Mutating a nanobody against a hemerythrin domain protein

The target is the hemerythrin HHE cation binding domain-containing protein of Sphingomonas palmae.

Target sequence: MHDDHDRVHSLVAALRDQLGSDGPACAVTFARLRWSLTSDLLRHMALERLLLSRLQNTRDLRERCDQDERTFREHVARWPACAMQTRWHEYRSEFTAVLRLIEARLQFEQARRLTAAAPVGEVQRRSA

Starting nanobody, numbered sequentially like the target: EVQLVESGGGLVQAGGSLRLSCVASGITISGRLMAWYRQPPGNERDWVATIYNGYISYADSVKGRFTVSRDNAKNTLYLQMNSLEPEDTATYYCWDFRSRIWGQGTLVTVSS

Co-folded model of the target and the binder:
């Protein structure tokens, strides 16, 4: 889990750095990072879901995990390479919001682990 | 038909506050991924803040000054802007991920 968390966090940061105003900074690098994010994030979510299934009183967290996965899969389905290339500004706006969602999710997961067994609290509600 | 309508913009002096509203119709905003963007004069549209379920995230330039909230009963997304600076001058847009719809925007002008 730590290794997956750090890897996804690094991919998000690298992808944010690639989002230029008129296209990615390097198209080949961007394509590789997009693919890596998709596979690593989905695997990370599957692992988180498994961990939550072994704990009591996690129905709300599991539902959140499911909603996050559906949102991310919808984003991926919308933006094959040709759509991204022809509608870069729309893609960039959407992907910026999606990357921030992923960052917030990772911060929420980190805060929950550090507070062990503690339910979600006010701090997690406003995490950025 | 999905519509997002922003309001609450205007002219304000530096250090002032404004609250922007985004009233949605054709969708129920509860739990949806929605965001605020802004487009400064002559520049690209920049991300300001995202709200999705219990997650809220802010651009570094607005953290601590801006607050996003939503009122599900009024189907309205809000952006409370405090300690406004001239650099905050922009047209502010509300956006919904699932419908891909943007509002028409509301202009905020911050004078020094």
């Amino acid at each position: 889990m730590h290794d997956d968390h750090d890897r996804v966090h690094s991919l998000v940061a690298a992808l944010r750095d690639q989002l230029g105003s008129d296209g990615p900074a390097c198209a080949v690098t961007f394509a590789r990072l997009r693919w890596s994010l998709t596979s690593d994030l989905l695997r990370h979510m599957a692992l988180e879901r498994l961990l939550l299934s072994r704990l009591q009183n996690t129905r709300d967290l599991r539902e959140r995990c499911d909603q996050d996965e559906r949102t991310f899969r919808e984003h991926v389905a919308r933006w094959p390479a040709c759509a991204m290339q022809t509608r870069w500004h729309e893609y960039r706006s959407e992907f910026t919001a999606v990357l921030r969602l992923i960052e917030a999710r990772l911060q929420f997961e980190q805060a929950r682990r550090l507070t062990a067994a503690a339910p979600v609290g006010e701090v997690q509600r406003r995490s950025a | 038909e999905v519509q997002l309508v922003e309001s609450g913009g205007g002219l304000v002096q530096a250090g002032g506050s404004l609250r922007l509203s985004c009233v949605a119709s054709g969708i129920t905003i509860s739990g949806r991924l929605m965001a605020w963007y802004r487009q400064p004069p002559g520049n690209e549209r920049d991300w300001v803040a995202t709200i999705y379920n219990g997650y809220i995230s802010y651009a570094d330039s607005v953290k601590g000054r801006f607050t996003v909230s939503r009122d599900n009963a009024k189907n309205t997304l809000y952006l409370q802007m405090n300690s406004l600076e001239p650099e905050d001058t922009a047209t502010y847009y509300c956006w919904d991920f699932r419908s891909r719809i943007w509002g028409q925007g509301t202009l905020v002008t911050v004078s020094s």

All complexes here are computed models, and every binding outcome is a prediction from them, not a measurement.

The first variant is L33Y+T50R+Y58W. In CDR1, L33 grazes target T71, A97 and L101; in CDR2, T50 grazes target A97 and R100, while Y58 makes no lasting contact. Predicted binding deteriorates sharply versus the starting design, which remains the running best. No reliable pose emerges. Three larger side chains may crowd the interface, but none can be singled out.

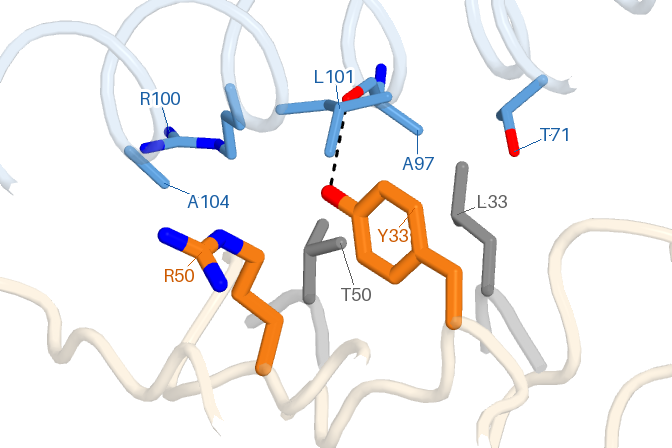
L33Y and T50R near target T71, A97, R100 and L101, with old side chains gray, new ones orange and target residues blue. Here and below, any dashes link polar atoms that lie close in one sampled model; the text goes by what most predictions agree on, which may be fewer bonds.

S57Y replaces a CDR2 serine that just reaches target R100. Under this mutation, predicted affinity falls steeply. The model cannot place the binder with confidence, perhaps because the ring needs more room than this position offers.

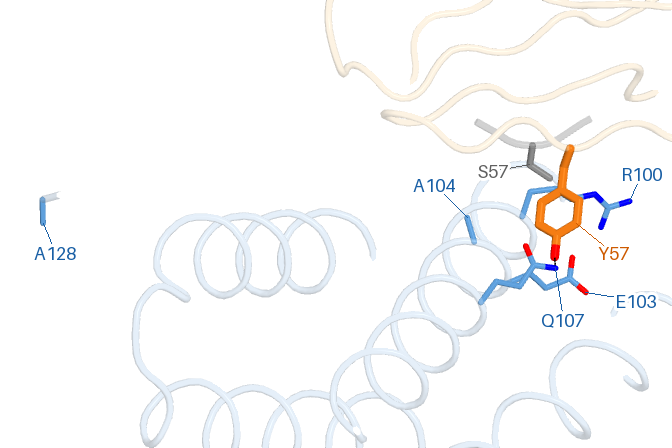
S57Y with target R100, E103 and A104.

Y52Q changes a CDR2 tyrosine that lies against target Q67, D68 and L101 and hydrogen-bonds to T71 and the backbone of Q67 and D68. Versus the running best, it is predicted to bind better, and it is carried forward. Q52 keeps the T71 bond and L101 packing, and binder S57 settles against target R100. A slimmer, flexible amide probably fits this partly polar patch more comfortably.

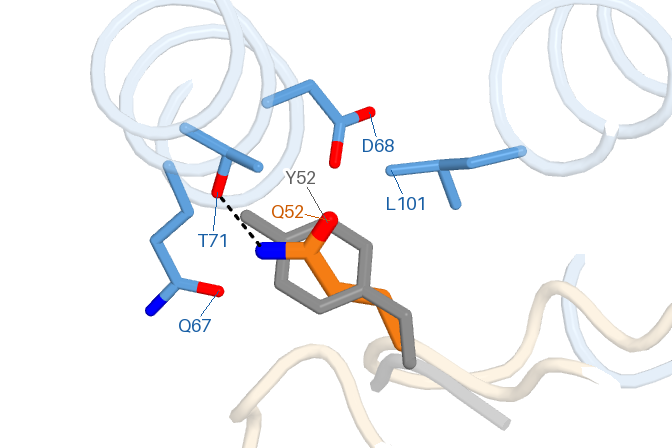
Y52Q with target Q67, D68, T71 and L101.

S57W alters that serine, now resting on target R100. Computed affinity is greatly decreased relative to the running best. As with tyrosine, there is no dependable pose, again suggesting too much bulk.

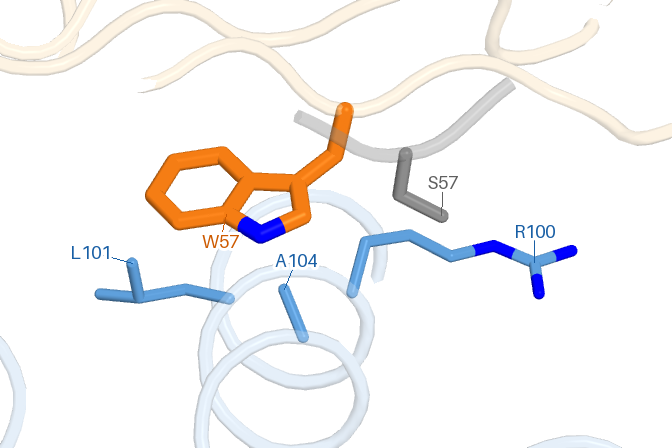
S57W with target R100, L101 and A104.

Y55K removes a CDR2 ring spread across target R64, D68, L101, A104, R105 and F108. In the models, this appears to compromise binding severely, and no convincing pose remains. Lysine gives up the flat packing surface and brings positive charge near the target's arginines; either could contribute.

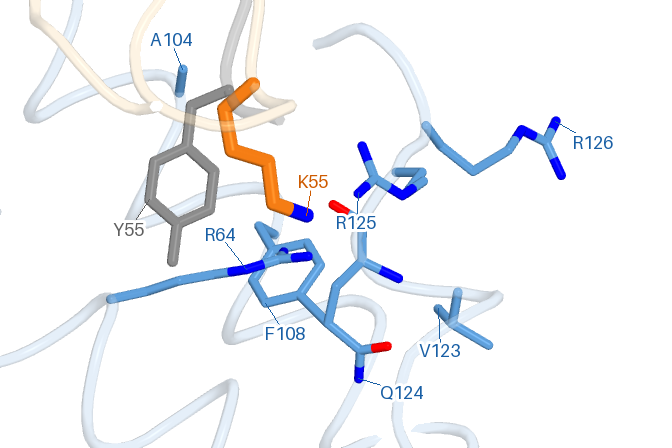
Y55K overlaid on the earlier design's pose, with target R64, A104 and F108.

S57L puts a branched hydrophobe in place of the serine against target R100. The predicted verdict is an impaired binder. L57 packs on target R100 and A104, but binder Y55 loses its contact with target D68, so the added bulk may nudge the loop out of place.

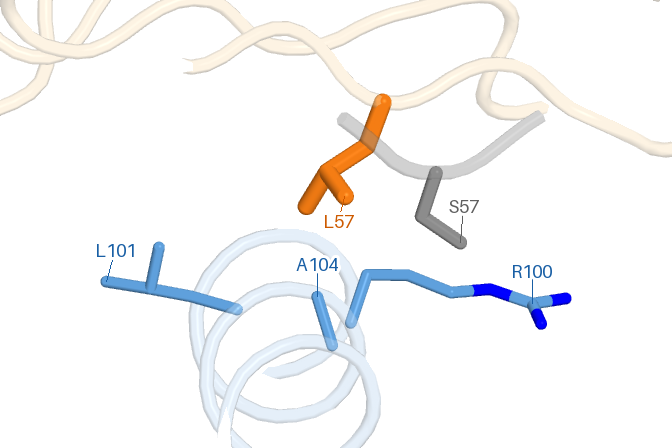
S57L with target R100, L101 and A104.

Q52V+N53Q+G54S rewrites a stretch of CDR2. Q52 bonds to target T71 and touches L101, N53 bonds to target Q67 and touches R64, and G54 has no stable partner. Predicted binding deteriorates greatly versus the running best. Q53 preserves its contacts and S54 bonds to target R64, but V52 cannot make the T71 bond, and binder Y55 leaves target D68. The lost bond is a plausible cause, though not an isolated one.

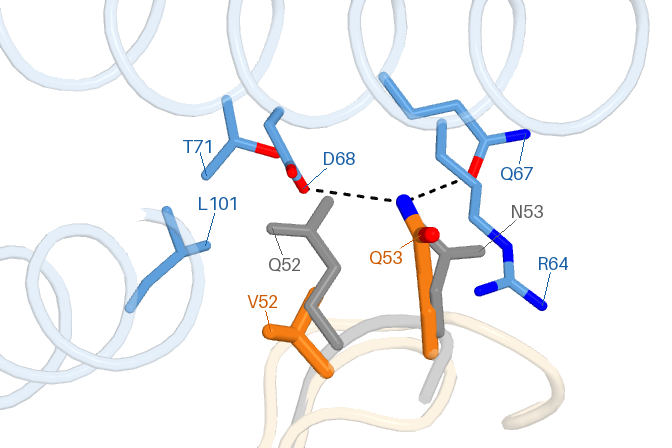
N53Q and Q52V with target R64, Q67, D68, T71 and L101.

Y55R+Y58I+W95A changes the ring spanning target R64 to F108, the tyrosine skimming target R100, and a CDR3 tryptophan lying on target E94 and A97. Modelled affinity moves far downward, with no trustworthy pose. Two packing rings disappear and position 55 again turns positive, so several explanations fit.

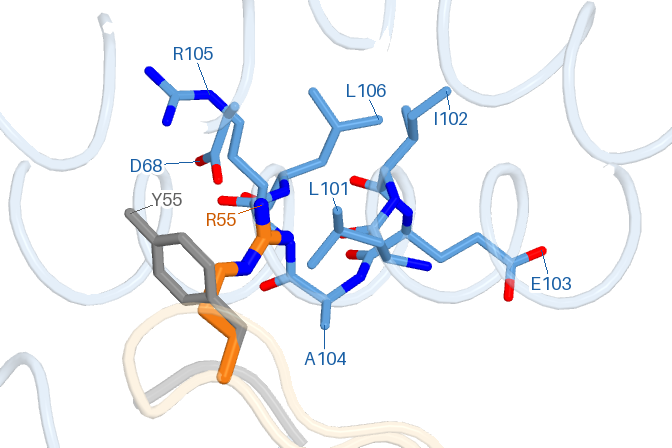
Y55R overlaid on the earlier design's pose, with target D68, L101, A104 and R105.

S57H offers a polar ring where serine meets target R100. Versus the running best, it is predicted to bind worse. H57 packs on target R100 and A104 and bonds to E103, while the binder's G31 backbone bonds to target Q67. These gains do not explain the decline, although every larger residue tried here has fared poorly.

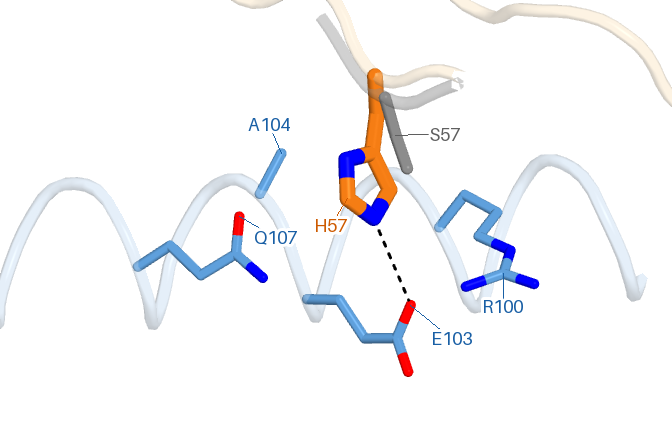
S57H with target R100, E103, A104 and Q107.

In N53F+S57G+Y58R, the outgoing N53 touches target R64 and bonds to Q67, S57 rests on target R100, and Y58 brushes that same arginine. Predicted affinity roughly matches the running best, which is retained. F53 trades the bond for packing on target R64 and Q67, while G57 and R58 make only glancing contact. Binder L33 and W47 gain target V98 and A97, respectively, so gains and losses may cancel.

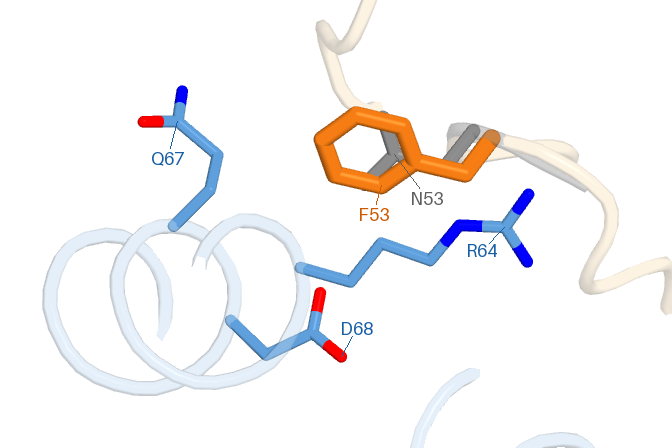
N53F with target R64, Q67 and D68.

I56T changes a CDR2 residue that only skims target A104. It appears neutral in the predictions and is not kept. Threonine skims the same alanine, suggesting a peripheral position. Binder S57 gains a bond to target R100 and binder F97 reaches target V98, without evident benefit.

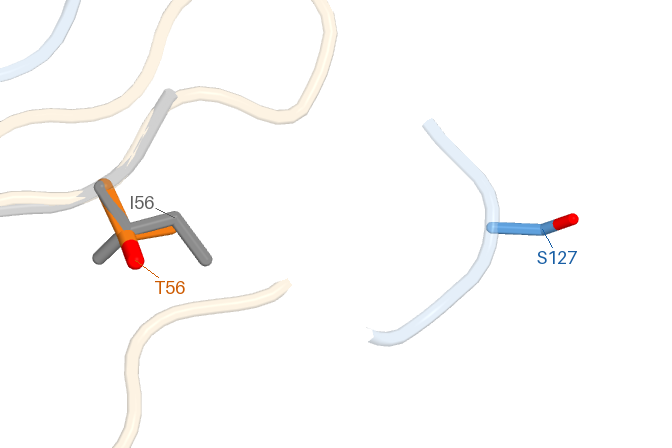
I56T with target S127.

L33F enlarges the CDR1 leucine, which in the running best packs against target T71 and L101. The predicted verdict is an improved binder, and F33 joins Q52. The ring keeps those contacts and adds target A97 and V98, probably filling a hydrophobic patch more completely. Binder G31 and Q52 also engage target Q67, and binder W47 reaches target A97.

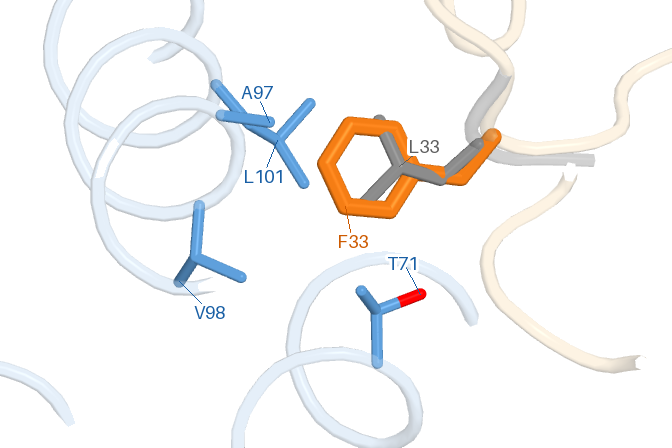
L33F with target T71, A97, V98 and L101.

Y55T shrinks the broadly packed tyrosine, which now also bonds to target D68 and R105. Predicted binding holds about steady, and the running best stays. T55 makes just a hydrogen bond to target R64. The ring thus looks dispensable in this background, which makes charge the likelier problem with lysine, although that was tested before F33 arrived.

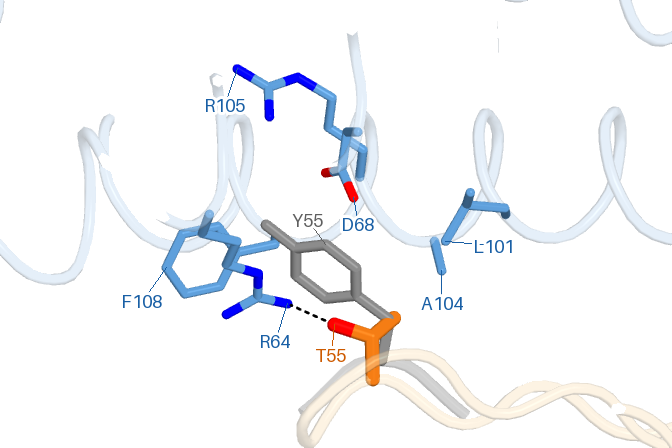
Y55T with target R64, D68, L101, A104, R105 and F108.

Q52D shortens and charges a side chain that bonds to target D68 and T71 and packs on Q67 and L101. Predicted affinity drops a long way. The binder adopts a different pose, with D52 forming a salt bridge to target R100. A carboxylate is probably unwelcome beside target D68, and the new ion pair does not compensate.

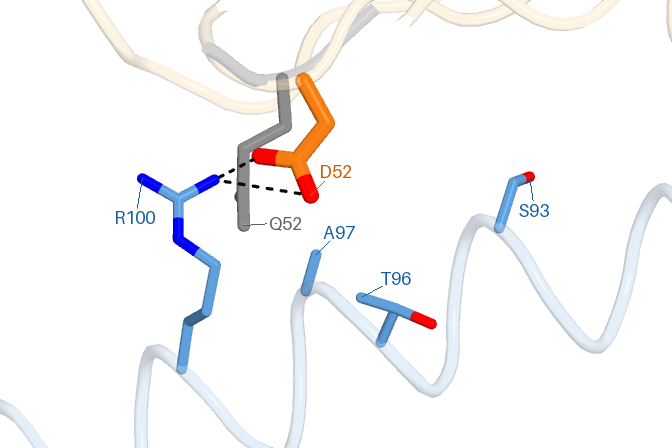
Q52D with the earlier binder overlaid on the variant's pose, near target S93, T96, A97 and R100.

Y58V trims the tyrosine at the fringe of target R100. It is predicted to bind about as well as the running best and is not adopted. Valine makes the same marginal contact, so the ring seems to contribute little.

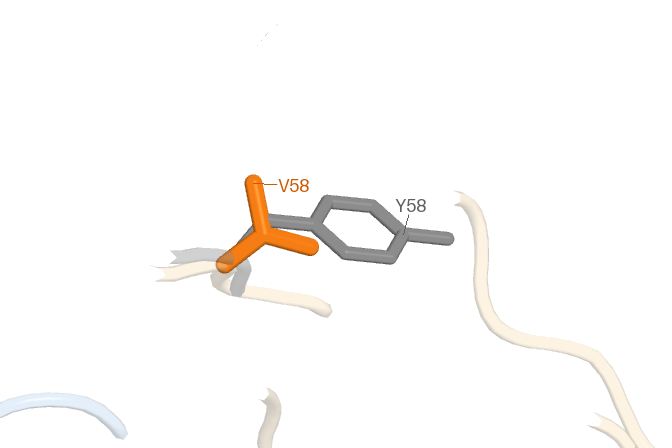
Y58V, with no target residue close enough to be drawn.

G31K+T50S+G54R spans CDR1 and CDR2. G31 bonds through its backbone to target Q67, while T50 and G54 lightly touch target A97 and R64, respectively. Computed affinity increases, and all three mutations enter the running best. K31 keeps the backbone bond, S50 still grazes target A97, and R54 just reaches target D60, while binder Y55 loses its D68 contacts and R105 bond. Attraction to target D60 and E63 might help, but the contacts do not explain the gain or credit any one mutation.

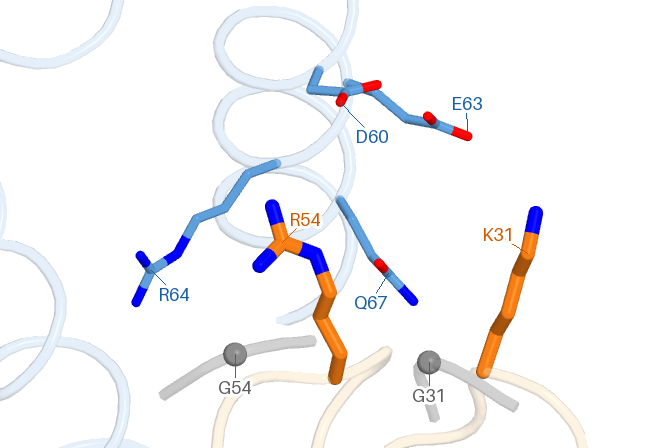
G54R and G31K with target D60, E63, R64 and Q67.

F97M replaces a CDR3 ring packed among target T71, E74, H75, R78 and E94, its backbone bonded to R78. The models suggest that this compromises binding. M97 keeps the backbone bond and reaches target V98 but stops packing on E74 and R78, and binder R100 loses a salt bridge to target E90. A flexible chain probably covers this broad site less well than a ring.

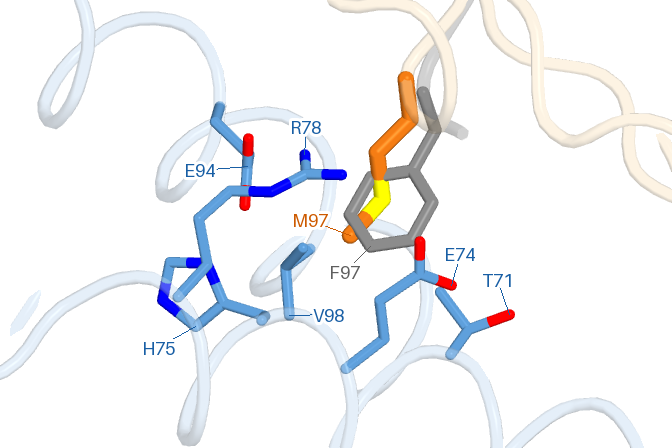
F97M with target T71, E74, H75, R78, E94 and V98.

F33I+Q52N+S57V changes the ring on target T71, A97, V98 and L101, the glutamine bonded to target D68 and T71, and the serine near target R100 and A104. The predicted verdict is a badly impaired binder, without a credible pose. Shorter reach at 33 and 52 or added bulk at 57 could each be responsible.

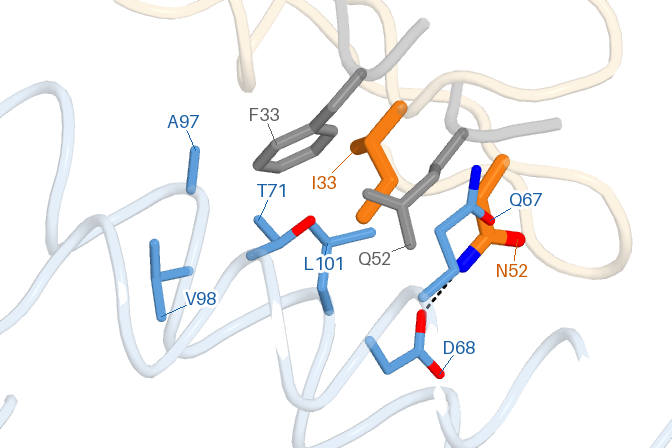
F33I and Q52N with target Q67, D68, T71, A97, V98 and L101.

F33Y+S57A+W95I alters the same ring and serine, along with the tryptophan on target E94 and A97. Predicted binding deteriorates sharply versus the running best, and the pose is unresolved. A hydroxyl may suit the hydrophobic patch poorly, and isoleucine offers less surface than tryptophan, but neither is tested alone.

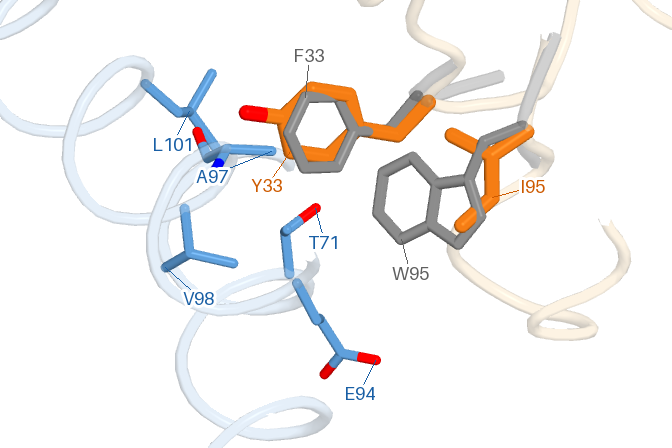
F33Y and W95I overlaid on the earlier design's pose, with target T71, E94, A97, V98 and L101.

The best design overall is G31K+L33F+T50S+Y52Q+G54R, with a confidently modelled interface and far better predicted binding than the start.

Its sequence: EVQLVESGGGLVQAGGSLRLSCVASGITISKRFMAWYRQPPGNERDWVASIQNRYISYADSVKGRFTVSRDNAKNTLYLQMNSLEPEDTATYYCWDFRSRIWGQGTLVTVSS

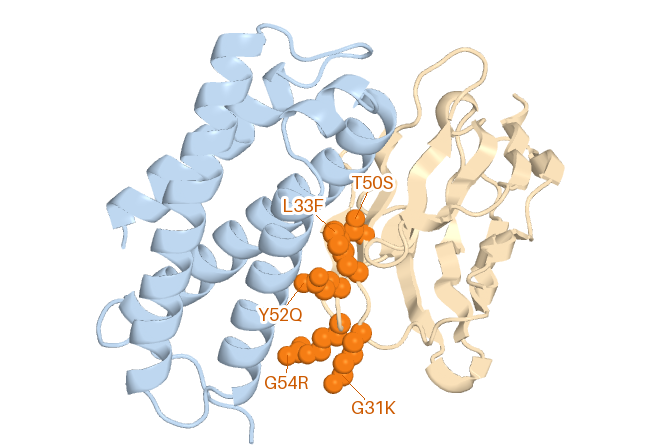
The whole final complex, target pale blue and binder pale orange, with side chains that differ from the start as orange spheres.

Against this largely helical site, the predictions favor phenylalanine at binder position 33, covering target T71, A97, V98 and L101, and a neutral glutamine at 52, bonding to target D68 and T71. They also favor phenylalanine over methionine at 97, against target E74, H75 and R78. Binder W95 on target E94 and A97, and framework Y37, W47 and W102 along target S93 to R100, complete the core, though none is varied alone. K31, S50 and R54 are favored only as a set.

Binder positions 56 and 58 look tolerant, and 55 accepts tyrosine or threonine. The models argue against bulk at 57, an acid at 52 and probably a positive charge at 55. Tyrosine at 33 and smaller residues at 95 are suspect, but appear only alongside other mutations.